# Nanobody variants against a Paracoccaceae SCP2 domain-containing protein

The target was an SCP2 domain-containing protein from Paracoccaceae.

Target sequence: MQVDATKDFKRSREKVLAKFRSPERIEEVLRRMSIEATRIAEPPQPAWDCAIHWRDAPRNFRAVMTETVPHETIVLNITSDLATIVITCEFYDLPDDGCQVNATADITAKSMMMTMALQSMRLVKGKASDRLKRMITLIGQP

Starting nanobody (VHH), numbered sequentially along the chain: DVQLQESGGGLVQAGGSLRLSCAASGSIADFAIMGWWRQAPGKEREFVARIGFFGDTDLADSVKGRFTISIDSAENTLALQMNRLKPEDTAVYYCFAQSFGSYWGQGTQVTVSS

This is the structural model for those sequences.
Amino acid sequence: MQVDATKDFKRSREKVLAKFRSPERIEEVLRRMSIEATRIAEPPQPAWDCAIHWRDAPRNFRAVMTETVPHETIVLNITSDLATIVITCEFYDLPDDGCQVNATADITAKSMMMTMALQSMRLVKGKASDRLKRMITLIGQP
Amino acid sequence: DVQLQESGGGLVQAGGSLRLSCAASGSIADFAIMGWWRQAPGKEREFVARIGFFGDTDLADSVKGRFTISIDSAENTLALQMNRLKPEDTAVYYCFAQSFGSYWGQGTQVTVSS
Repeated sequence: MQVDATKDFKRSREKVLAKFRSPERIEEVLRRMSIEATRIAEPPQPAWDCAIHWRDAPRNFRAVMTETVPHETIVLNITSDLATIVITCEFYDLPDDGCQVNATADITAKSMMMTMALQSMRLVKGKASDRLKRMITLIGQP
Repeated sequence: DVQLQESGGGLVQAGGSLRLSCAASGSIADFAIMGWWRQAPGKEREFVARIGFFGDTDLADSVKGRFTISIDSAENTLALQMNRLKPEDTAVYYCFAQSFGSYWGQGTQVTVSS
């Protein structure tokens, strides 16, 4: 299962990257998006214990952020007992000192039962993509 | 400080349709959960429909197959399409949004005549 979002900024790639590298900015945005987060590791590989409320229950997961390609790619590896989510953020230069962030979230179930459950879910068109775009927008803005 | 405003309520004959809309003062992409609840006279407020964290939908058994919940991202609105309405659907319908706090609209009256 894959979700994509893209955001163009009128700010340089270096300025946008600085925001994505800030654990404080990440935590601020996660809270705004209804994701509880407790930092459990500091840079250069920050990590969080996180929780959301989903399907009438709290759901816990761990997130680890790694800059896998210096100045170009940041990966957020999200692990729970039910699934793994890998969010890959790629940072591209745009004309006029701008930056494009391309985020791709890949969702992998850890069991056949969860695979079938994810395939059977009725999803409102575009909500997950809109929320991913909102998240990268809020992180990368001044 | 989130403000929710419902619209689209009214009087309709049984078997008819209505579309409710809920406008939000901020971006609806900020909310993990959005949905609709209703309250008939003399009854407790009851769940109608919900869009969850990932966009997954849940509907009350009494409305499954008749009601559809959706988001219009361009209009920044939540919608409830209500088809094959019954007198039992008569109620005040409330828009609901949740992050860490819960936010309710003021409600819109839906009346279904036989």

The structures and binding outcomes described here are all predictions, with no experimental measurements behind them.

## G55→L/S99→G

The G55→L/S99→G variant's affinity was estimated to be far below that of the starting design, which remained the template. G55, in CDR2, had shared a backbone hydrogen bond with target V124, while S99, in CDR3, had only grazed target S34. The variant could not be placed reliably. Leucine may have crowded the target helix, although neither edit was tried alone.

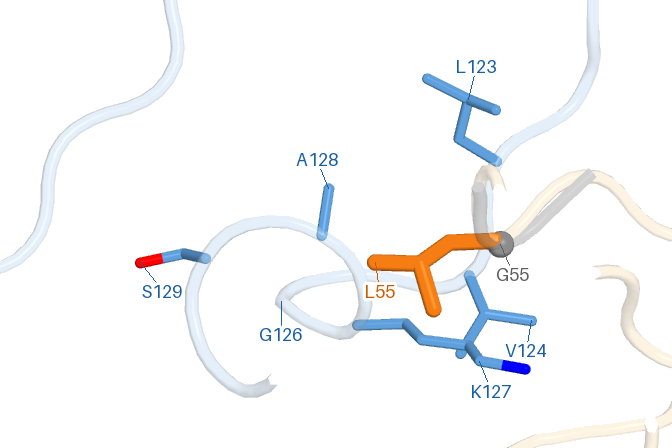
G55→L overlaid on the template's pose, with the old residue gray, the new one orange, and target residues including V124, K127 and A128 blue. The close-ups each come from a single predicted structure, whose polar contacts are dashed; a bond that most other predictions lack is treated as absent in the text.

## D30→W/S99→L

For D30→W/S99→L, the computed verdict was strongly detrimental. In the template, CDR1 residue D30 formed salt bridges with target R32 and R134, whereas S99 made little contact. No dependable pose emerged. Tryptophan cannot balance the charge of those arginines, which made it the more obvious suspect.

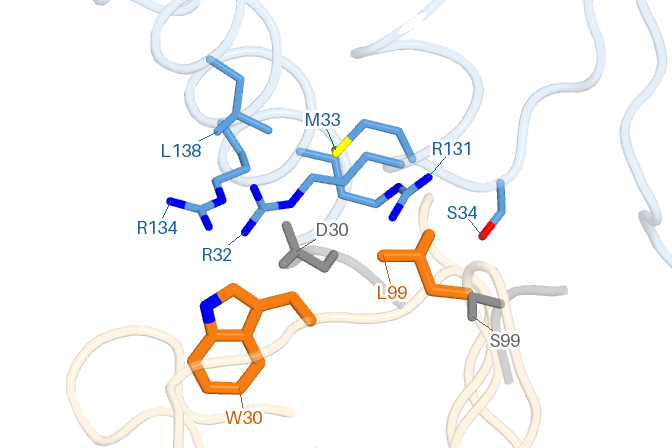
D30→W/S99→L overlaid on the template's pose, with target R32, S34, R131 and R134.

## I51→V/G55→I

Within CDR2, I51→V/G55→I was predicted to disfavor binding heavily. The binder's I51 had rested against target V124 and K127, where G55 also reached the helix. Valine shortened that packing side chain, and isoleucine put a branched one where there had been none. Either could have disturbed the fit, but the complex was too uncertain to tell.

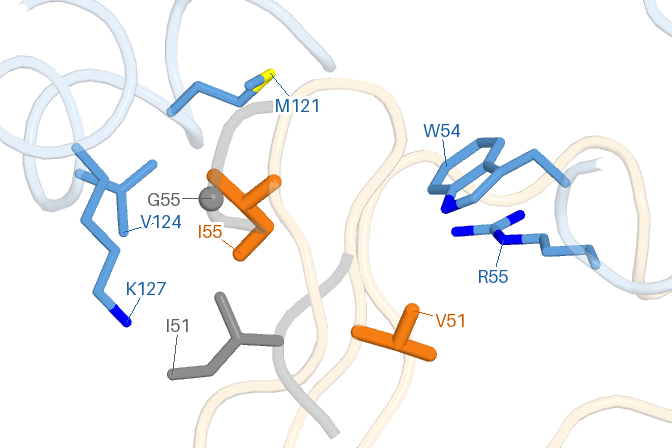
I51→V/G55→I with target W54, M121, V124 and K127.

## D30→L/D56→G

The modelled interface for D30→L/D56→G was much worse than the template's. D30 had paired with target R32 and R134. D56, in CDR2, had packed against and hydrogen-bonded to target W54, and formed a salt bridge with target R55. Removing both carboxylates from an arginine-rich surface plausibly explained why no convincing pose remained.

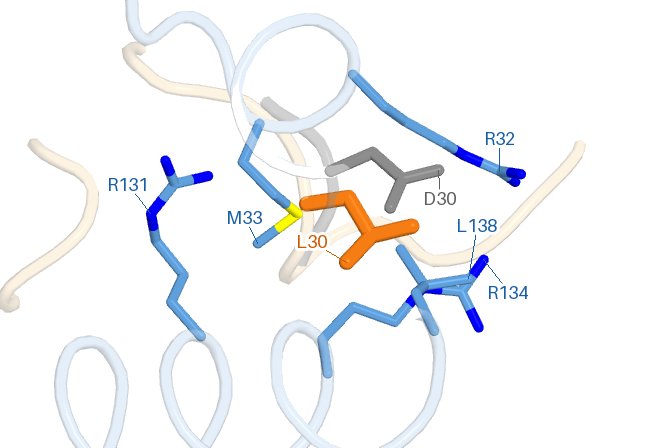
D30→L overlaid on the template's pose, with target R32, R131 and R134.

## A29→L/A32→S

Predicted affinity improved after the CDR1 edits A29→L/A32→S, and this variant became the template. A29 had packed only against target R134. L29 extended across target D130, R131 and R134 while keeping its backbone hydrogen bond to R131. Position 32 lost its backbone bond to target K127, and the serine merely brushed target S34 and H53.

Elsewhere, D30 gained packing against target R32 and moved its backbone bond from target R131 to S34, while the binder's F53 gained contact with target R131. G55 and T57 lost their backbone bonds to target V124 and R122, respectively. Leucine lying along the arginines' aliphatic stems was a reasonable source of the gain, though the serine's share was not isolated.

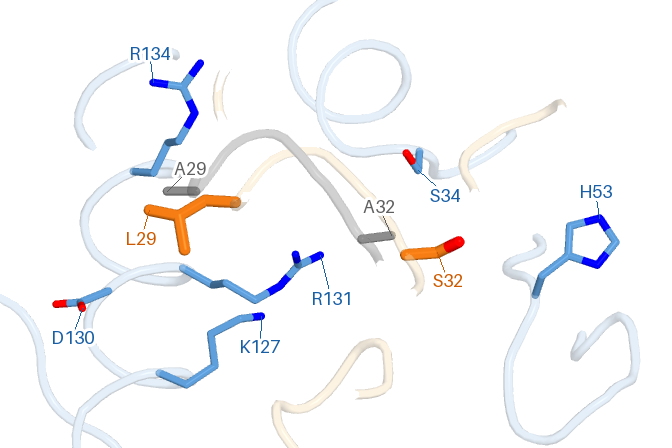
A29→L/A32→S with target S34, H53, D130, R131 and R134.

## F54→W/D56→T

The expected effect of F54→W/D56→T on affinity was severely detrimental relative to the new template. The binder's F54, in CDR2, had occupied a hydrophobic patch formed by target I52, W54, I85, M114 and M121. Tryptophan may have been too large there, and threonine could not keep D56's salt bridge to target R55. There was no reliable pose in which to check either idea.

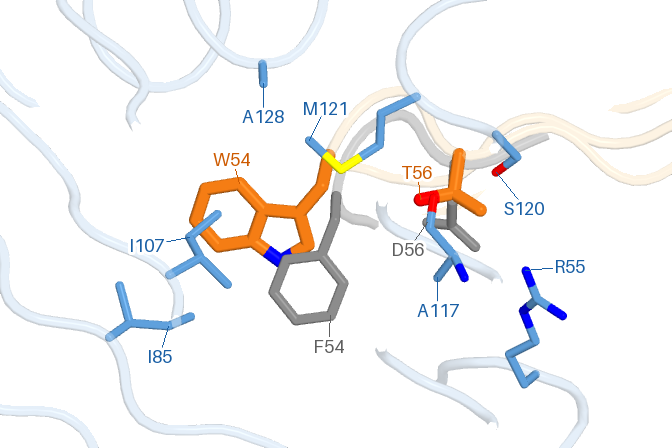
F54→W/D56→T overlaid on the template's pose, with target R55, I85, A117 and M121.

## S27→G/S32→T

The S27→G/S32→T variant was estimated to bind far more weakly than the template. S27, in CDR1, had packed against and hydrogen-bonded to target R134. Glycine removed that side chain and may have loosened the loop, while threonine added a branch close to target S34 and H53. The binder's placement became uncertain.

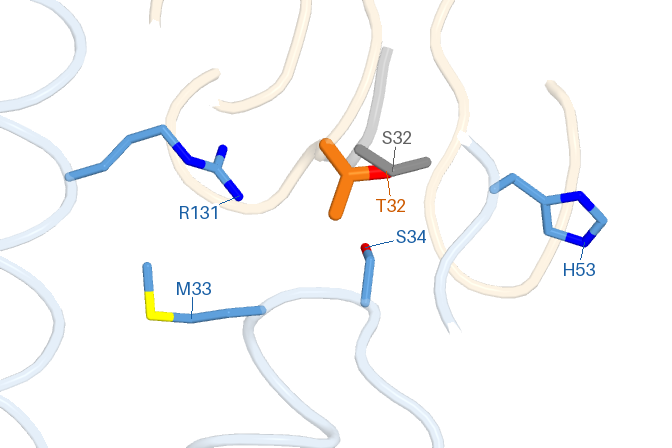
S32→T overlaid on the template's pose, with target M33, S34, H53 and R131.

## D56→E/F100→L

D56→E/F100→L was judged highly detrimental in the prediction. F100, in CDR3, had spread across target R31, S34, I35 and E36, a surface that leucine would probably cover less well. Glutamate kept the charge at position 56 but lengthened its reach, perhaps spoiling the pairing with target R55. No trustworthy pose emerged.

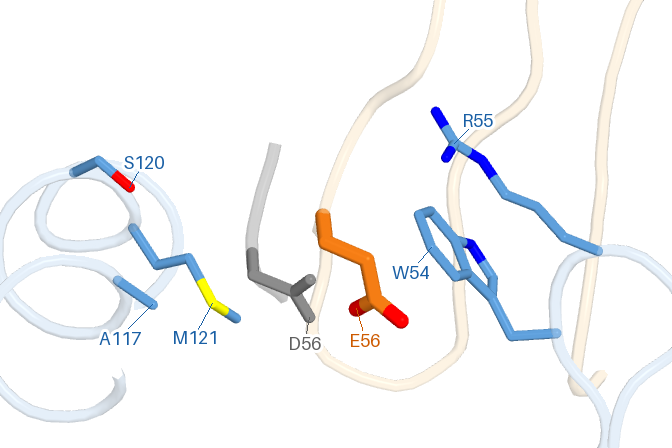
D56→E with target W54, R55, A117 and M121.

## G55→V/D56→I

The adjacent CDR2 edits G55→V/D56→I were predicted to work strongly against binding. G55 had lightly touched target M121, V124 and K127, and D56 had paired with target R55. Two β-branched residues may have restricted the loop's backbone, besides removing its charge at 56. The resulting complex was poorly defined.

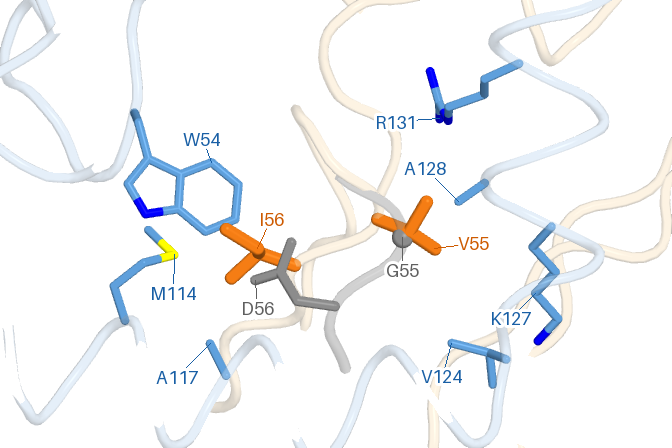
G55→V/D56→I with target W54, A117, V124 and K127.

## L29→E/F31→Y

With L29→E/F31→Y, the computed interface fell well below the template's. Glutamate replaced the leucine that had covered target D130, R131 and R134, and might have been repelled by D130 despite the neighboring arginines. F31, also in CDR1, had bonded to target R131 through its backbone, so its contacts offered no explanation for an effect of tyrosine. The variant had no dependable pose.

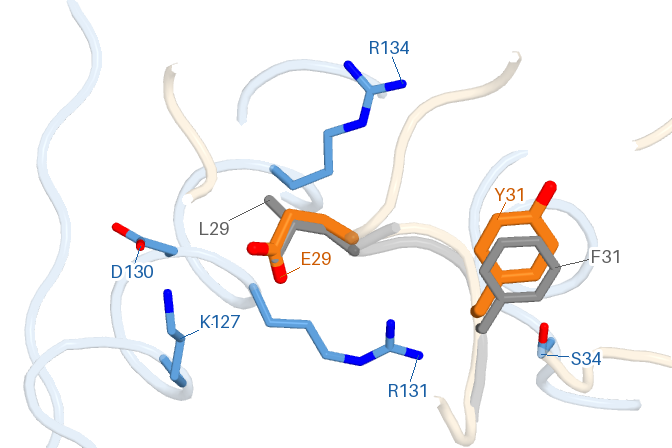
L29→E/F31→Y with target S34, D130, R131 and R134.

## L29→H/T57→E

Modelled affinity dropped sharply after L29→H/T57→E. H29 retained the backbone bond to target R131 and the packing against target D130 and R134, but no longer packed against R131. In CDR2, T57 had made a backbone hydrogen bond to target S120 and leaned on target V124; E57 only skimmed these and target R55. Both replacements of L29 were consistent with a preference for an aliphatic side chain, though each came with a second edit.

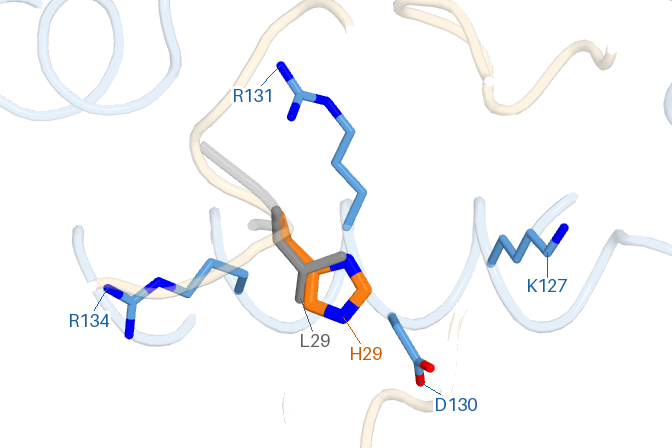
L29→H with target K127, D130, R131 and R134.

## S32→T/F100→T

The predicted effect of S32→T/F100→T was a large loss of affinity. S32 had made only glancing contacts, whereas F100 had covered target R31 and S34 through E36. A small, polar threonine probably could not replace that ring. However, both variants carrying T32 lacked a reliable pose, so branching at 32 may also have contributed.

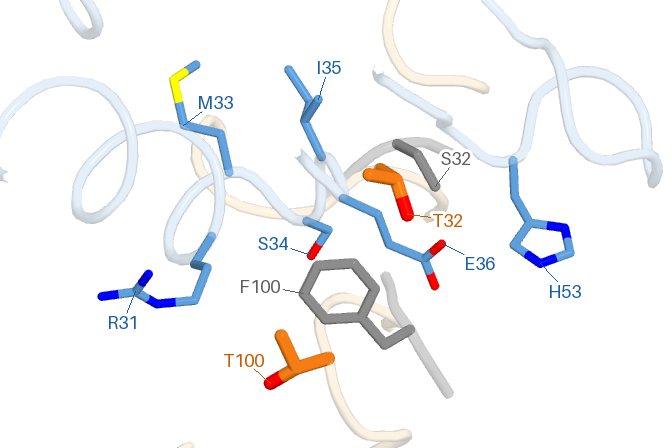
S32→T/F100→T with target R31, S34, I35, E36 and H53.

## S32→A/F100→V

The S32→A/F100→V variant's estimated affinity was lower than the template's. A32 lightly touched target S34, K127 and R131, but V100 made no persistent contact, and the binder's D30 lost its packing against target R32. Since position 32 made little contact in either form, the missing phenyl ring seemed the likelier cause.

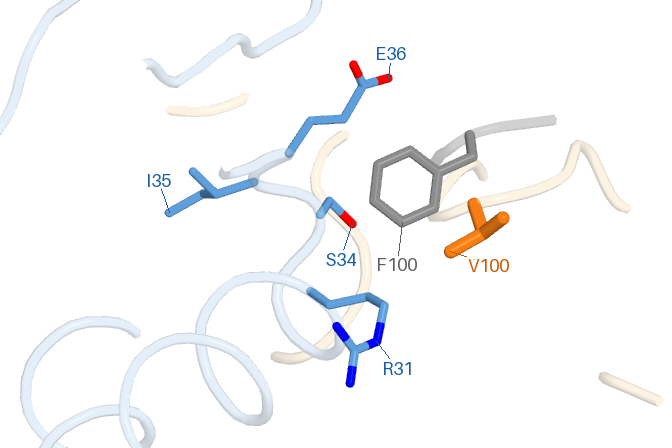
F100→V with target R31, S34, I35 and E36.

## S32→A/T57→Y

For S32→A/T57→Y, the computed verdict was beneficial, and the variant became the template, carrying L29 forward. A32 now packed against target I52 and H53, where a methyl group plausibly suited the surface better than a hydroxyl. Y57 gave up threonine's contacts with target S120 and V124 and only grazed target W54.

The binder's D56 traded packing against target A117 for M121, its F54 left target M114, and its R50 lost a salt bridge to the target's own D56. Tyrosine's contacts did not explain the gain. Alanine had not packed this way in earlier designs, so the edits may have acted together to adjust the fit.

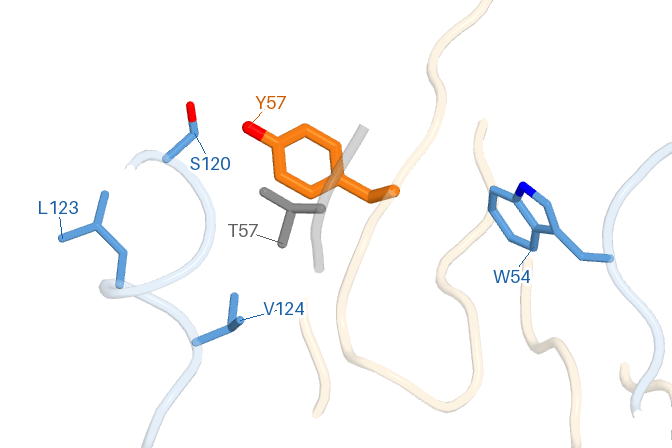
T57→Y with target W54, S120, L123 and V124.

## F31→G/G55→Y

F31→G/G55→Y was predicted to disfavor binding greatly compared with this template. Where G55 had scarcely reached target V124, Y55 packed against target V124, K127, A128 and R131, and hydrogen-bonded to R131 and the K127 backbone. The pose shifted, and the binder's R50 and F54 regained contacts.

Meanwhile, G31 lost the backbone bond to target R131, and L29 lost both its own bond to R131 and its packing against target D130 and R131. The added CDR2 contacts apparently could not compensate for loosening CDR1.

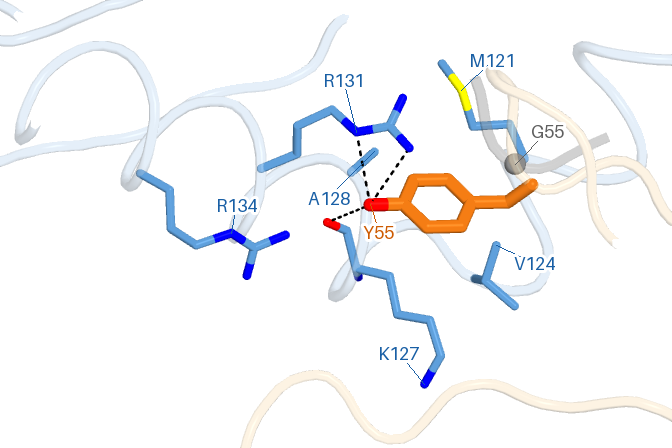
G55→Y with target V124, K127, A128 and R131.

## D58→Q/F100→S

The interface predicted for D58→Q/F100→S was far poorer than the template's. D58, in CDR2, had formed a salt bridge with target R55, which neutral glutamine could not reproduce. Serine offered little of the surface that F100 had laid across target R31, S34, I35 and E36. Both losses may have mattered, and no convincing pose remained.

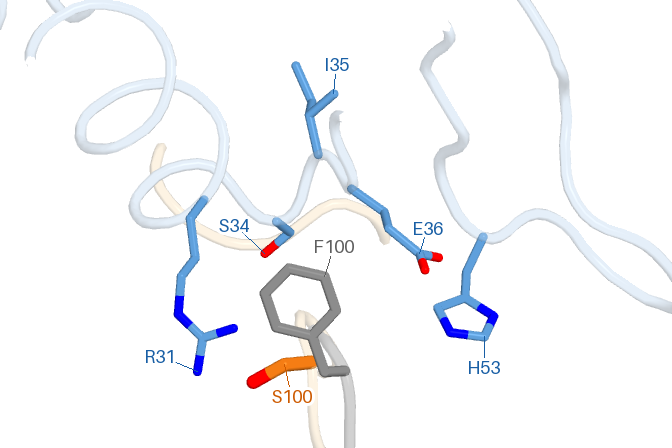
F100→S overlaid on the template's pose, with target R31, S34, I35 and E36.

## D56→Q/S99→Y

Expected affinity was greatly reduced after D56→Q/S99→Y. In this template, D56 paired with target R59 and packed against target W54 and M121; Q56 kept only the W54 contact. Y99 reached further than serine and hydrogen-bonded to the backbone of target R32, while the binder's A32 gained a backbone bond to target S34.

However, Q98 lost contact with target H53, and F100 with target I35 and E36. The missing charge and the disturbed CDR3 packing probably outweighed the new hydrogen bonds.

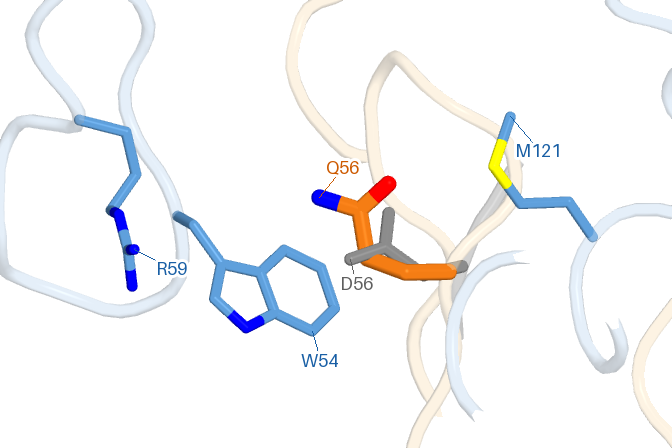
D56→Q with target W54, R59 and M121.

## I33→L/R50→W

The modelled effect of I33→L/R50→W on affinity was strongly detrimental. I33, in CDR1, had fitted against target H53 and W54, and R50, in CDR2, had lain along target W54 and R55. Tryptophan removed a close approach between positive charges, yet the binder could no longer be placed reliably. Shape against this part of the target may have mattered more than that repulsion.

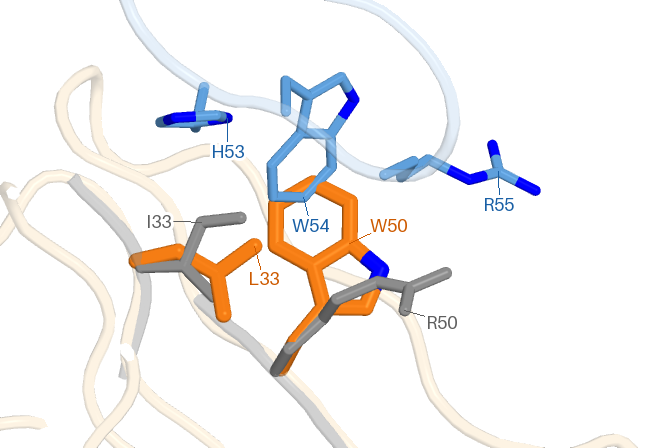
I33→L/R50→W overlaid on the template's pose, with target H53, W54 and R55.

## The design carrying A29→L/T57→Y

The best design overall was the S32→A/T57→Y variant. Because position 32 had returned to alanine, it differed from the start only by A29→L/T57→Y. It was predicted to bind far better than the starting design, with a confidently modelled interface.

Final sequence: DVQLQESGGGLVQAGGSLRLSCAASGSILDFAIMGWWRQAPGKEREFVARIGFFGDYDLADSVKGRFTISIDSAENTLALQMNRLKPEDTAVYYCFAQSFGSYWGQGTQVTVSS

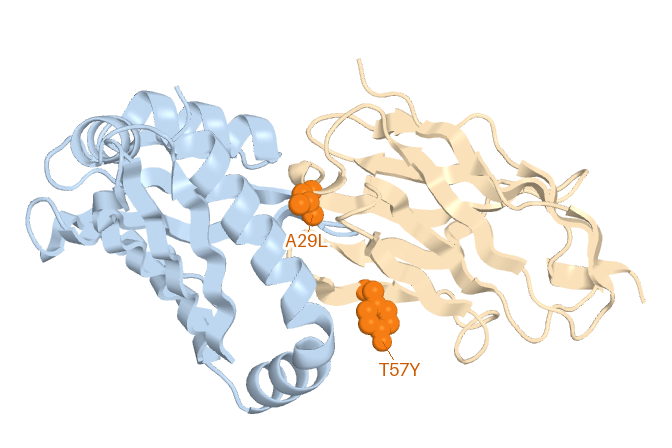
The final complex, with the target pale blue, the binder pale orange and the side chains from A29→L/T57→Y as orange spheres.

The predictions favored a binder that held CDR1 against the target helix bearing D130, R131 and R134. That meant aliphatic leucine at 29, backbone hydrogen bonds from 29 and 31 to target R131, and support from framework I71 and S73 against target K127 and D130. They also favored aspartates opposite the target's arginines: D30 against R32 and R134, D56 against R59, and D58 against R55.

Close packing carried the rest. A small A32 and a branched I33 fitted the target strand from I52 to W54, with R50 and Q98 alongside. Aromatic F53 covered target M33, I35, I52 and R131, F54 ended up against target R59, and F100 spanned target R31 and S34 through E36. Tyrosine at 57 belonged to the preferred combination, although its role remained unclear.

The predictions argued against replacing those aspartates, shrinking F100, adding bulk at G55, or putting a polar residue at 29. Since every variant combined two edits, these were inferences about individual positions, firmest where the pattern recurred. New contacts were not favored when they came at the expense of the existing CDR1 or CDR3 fit.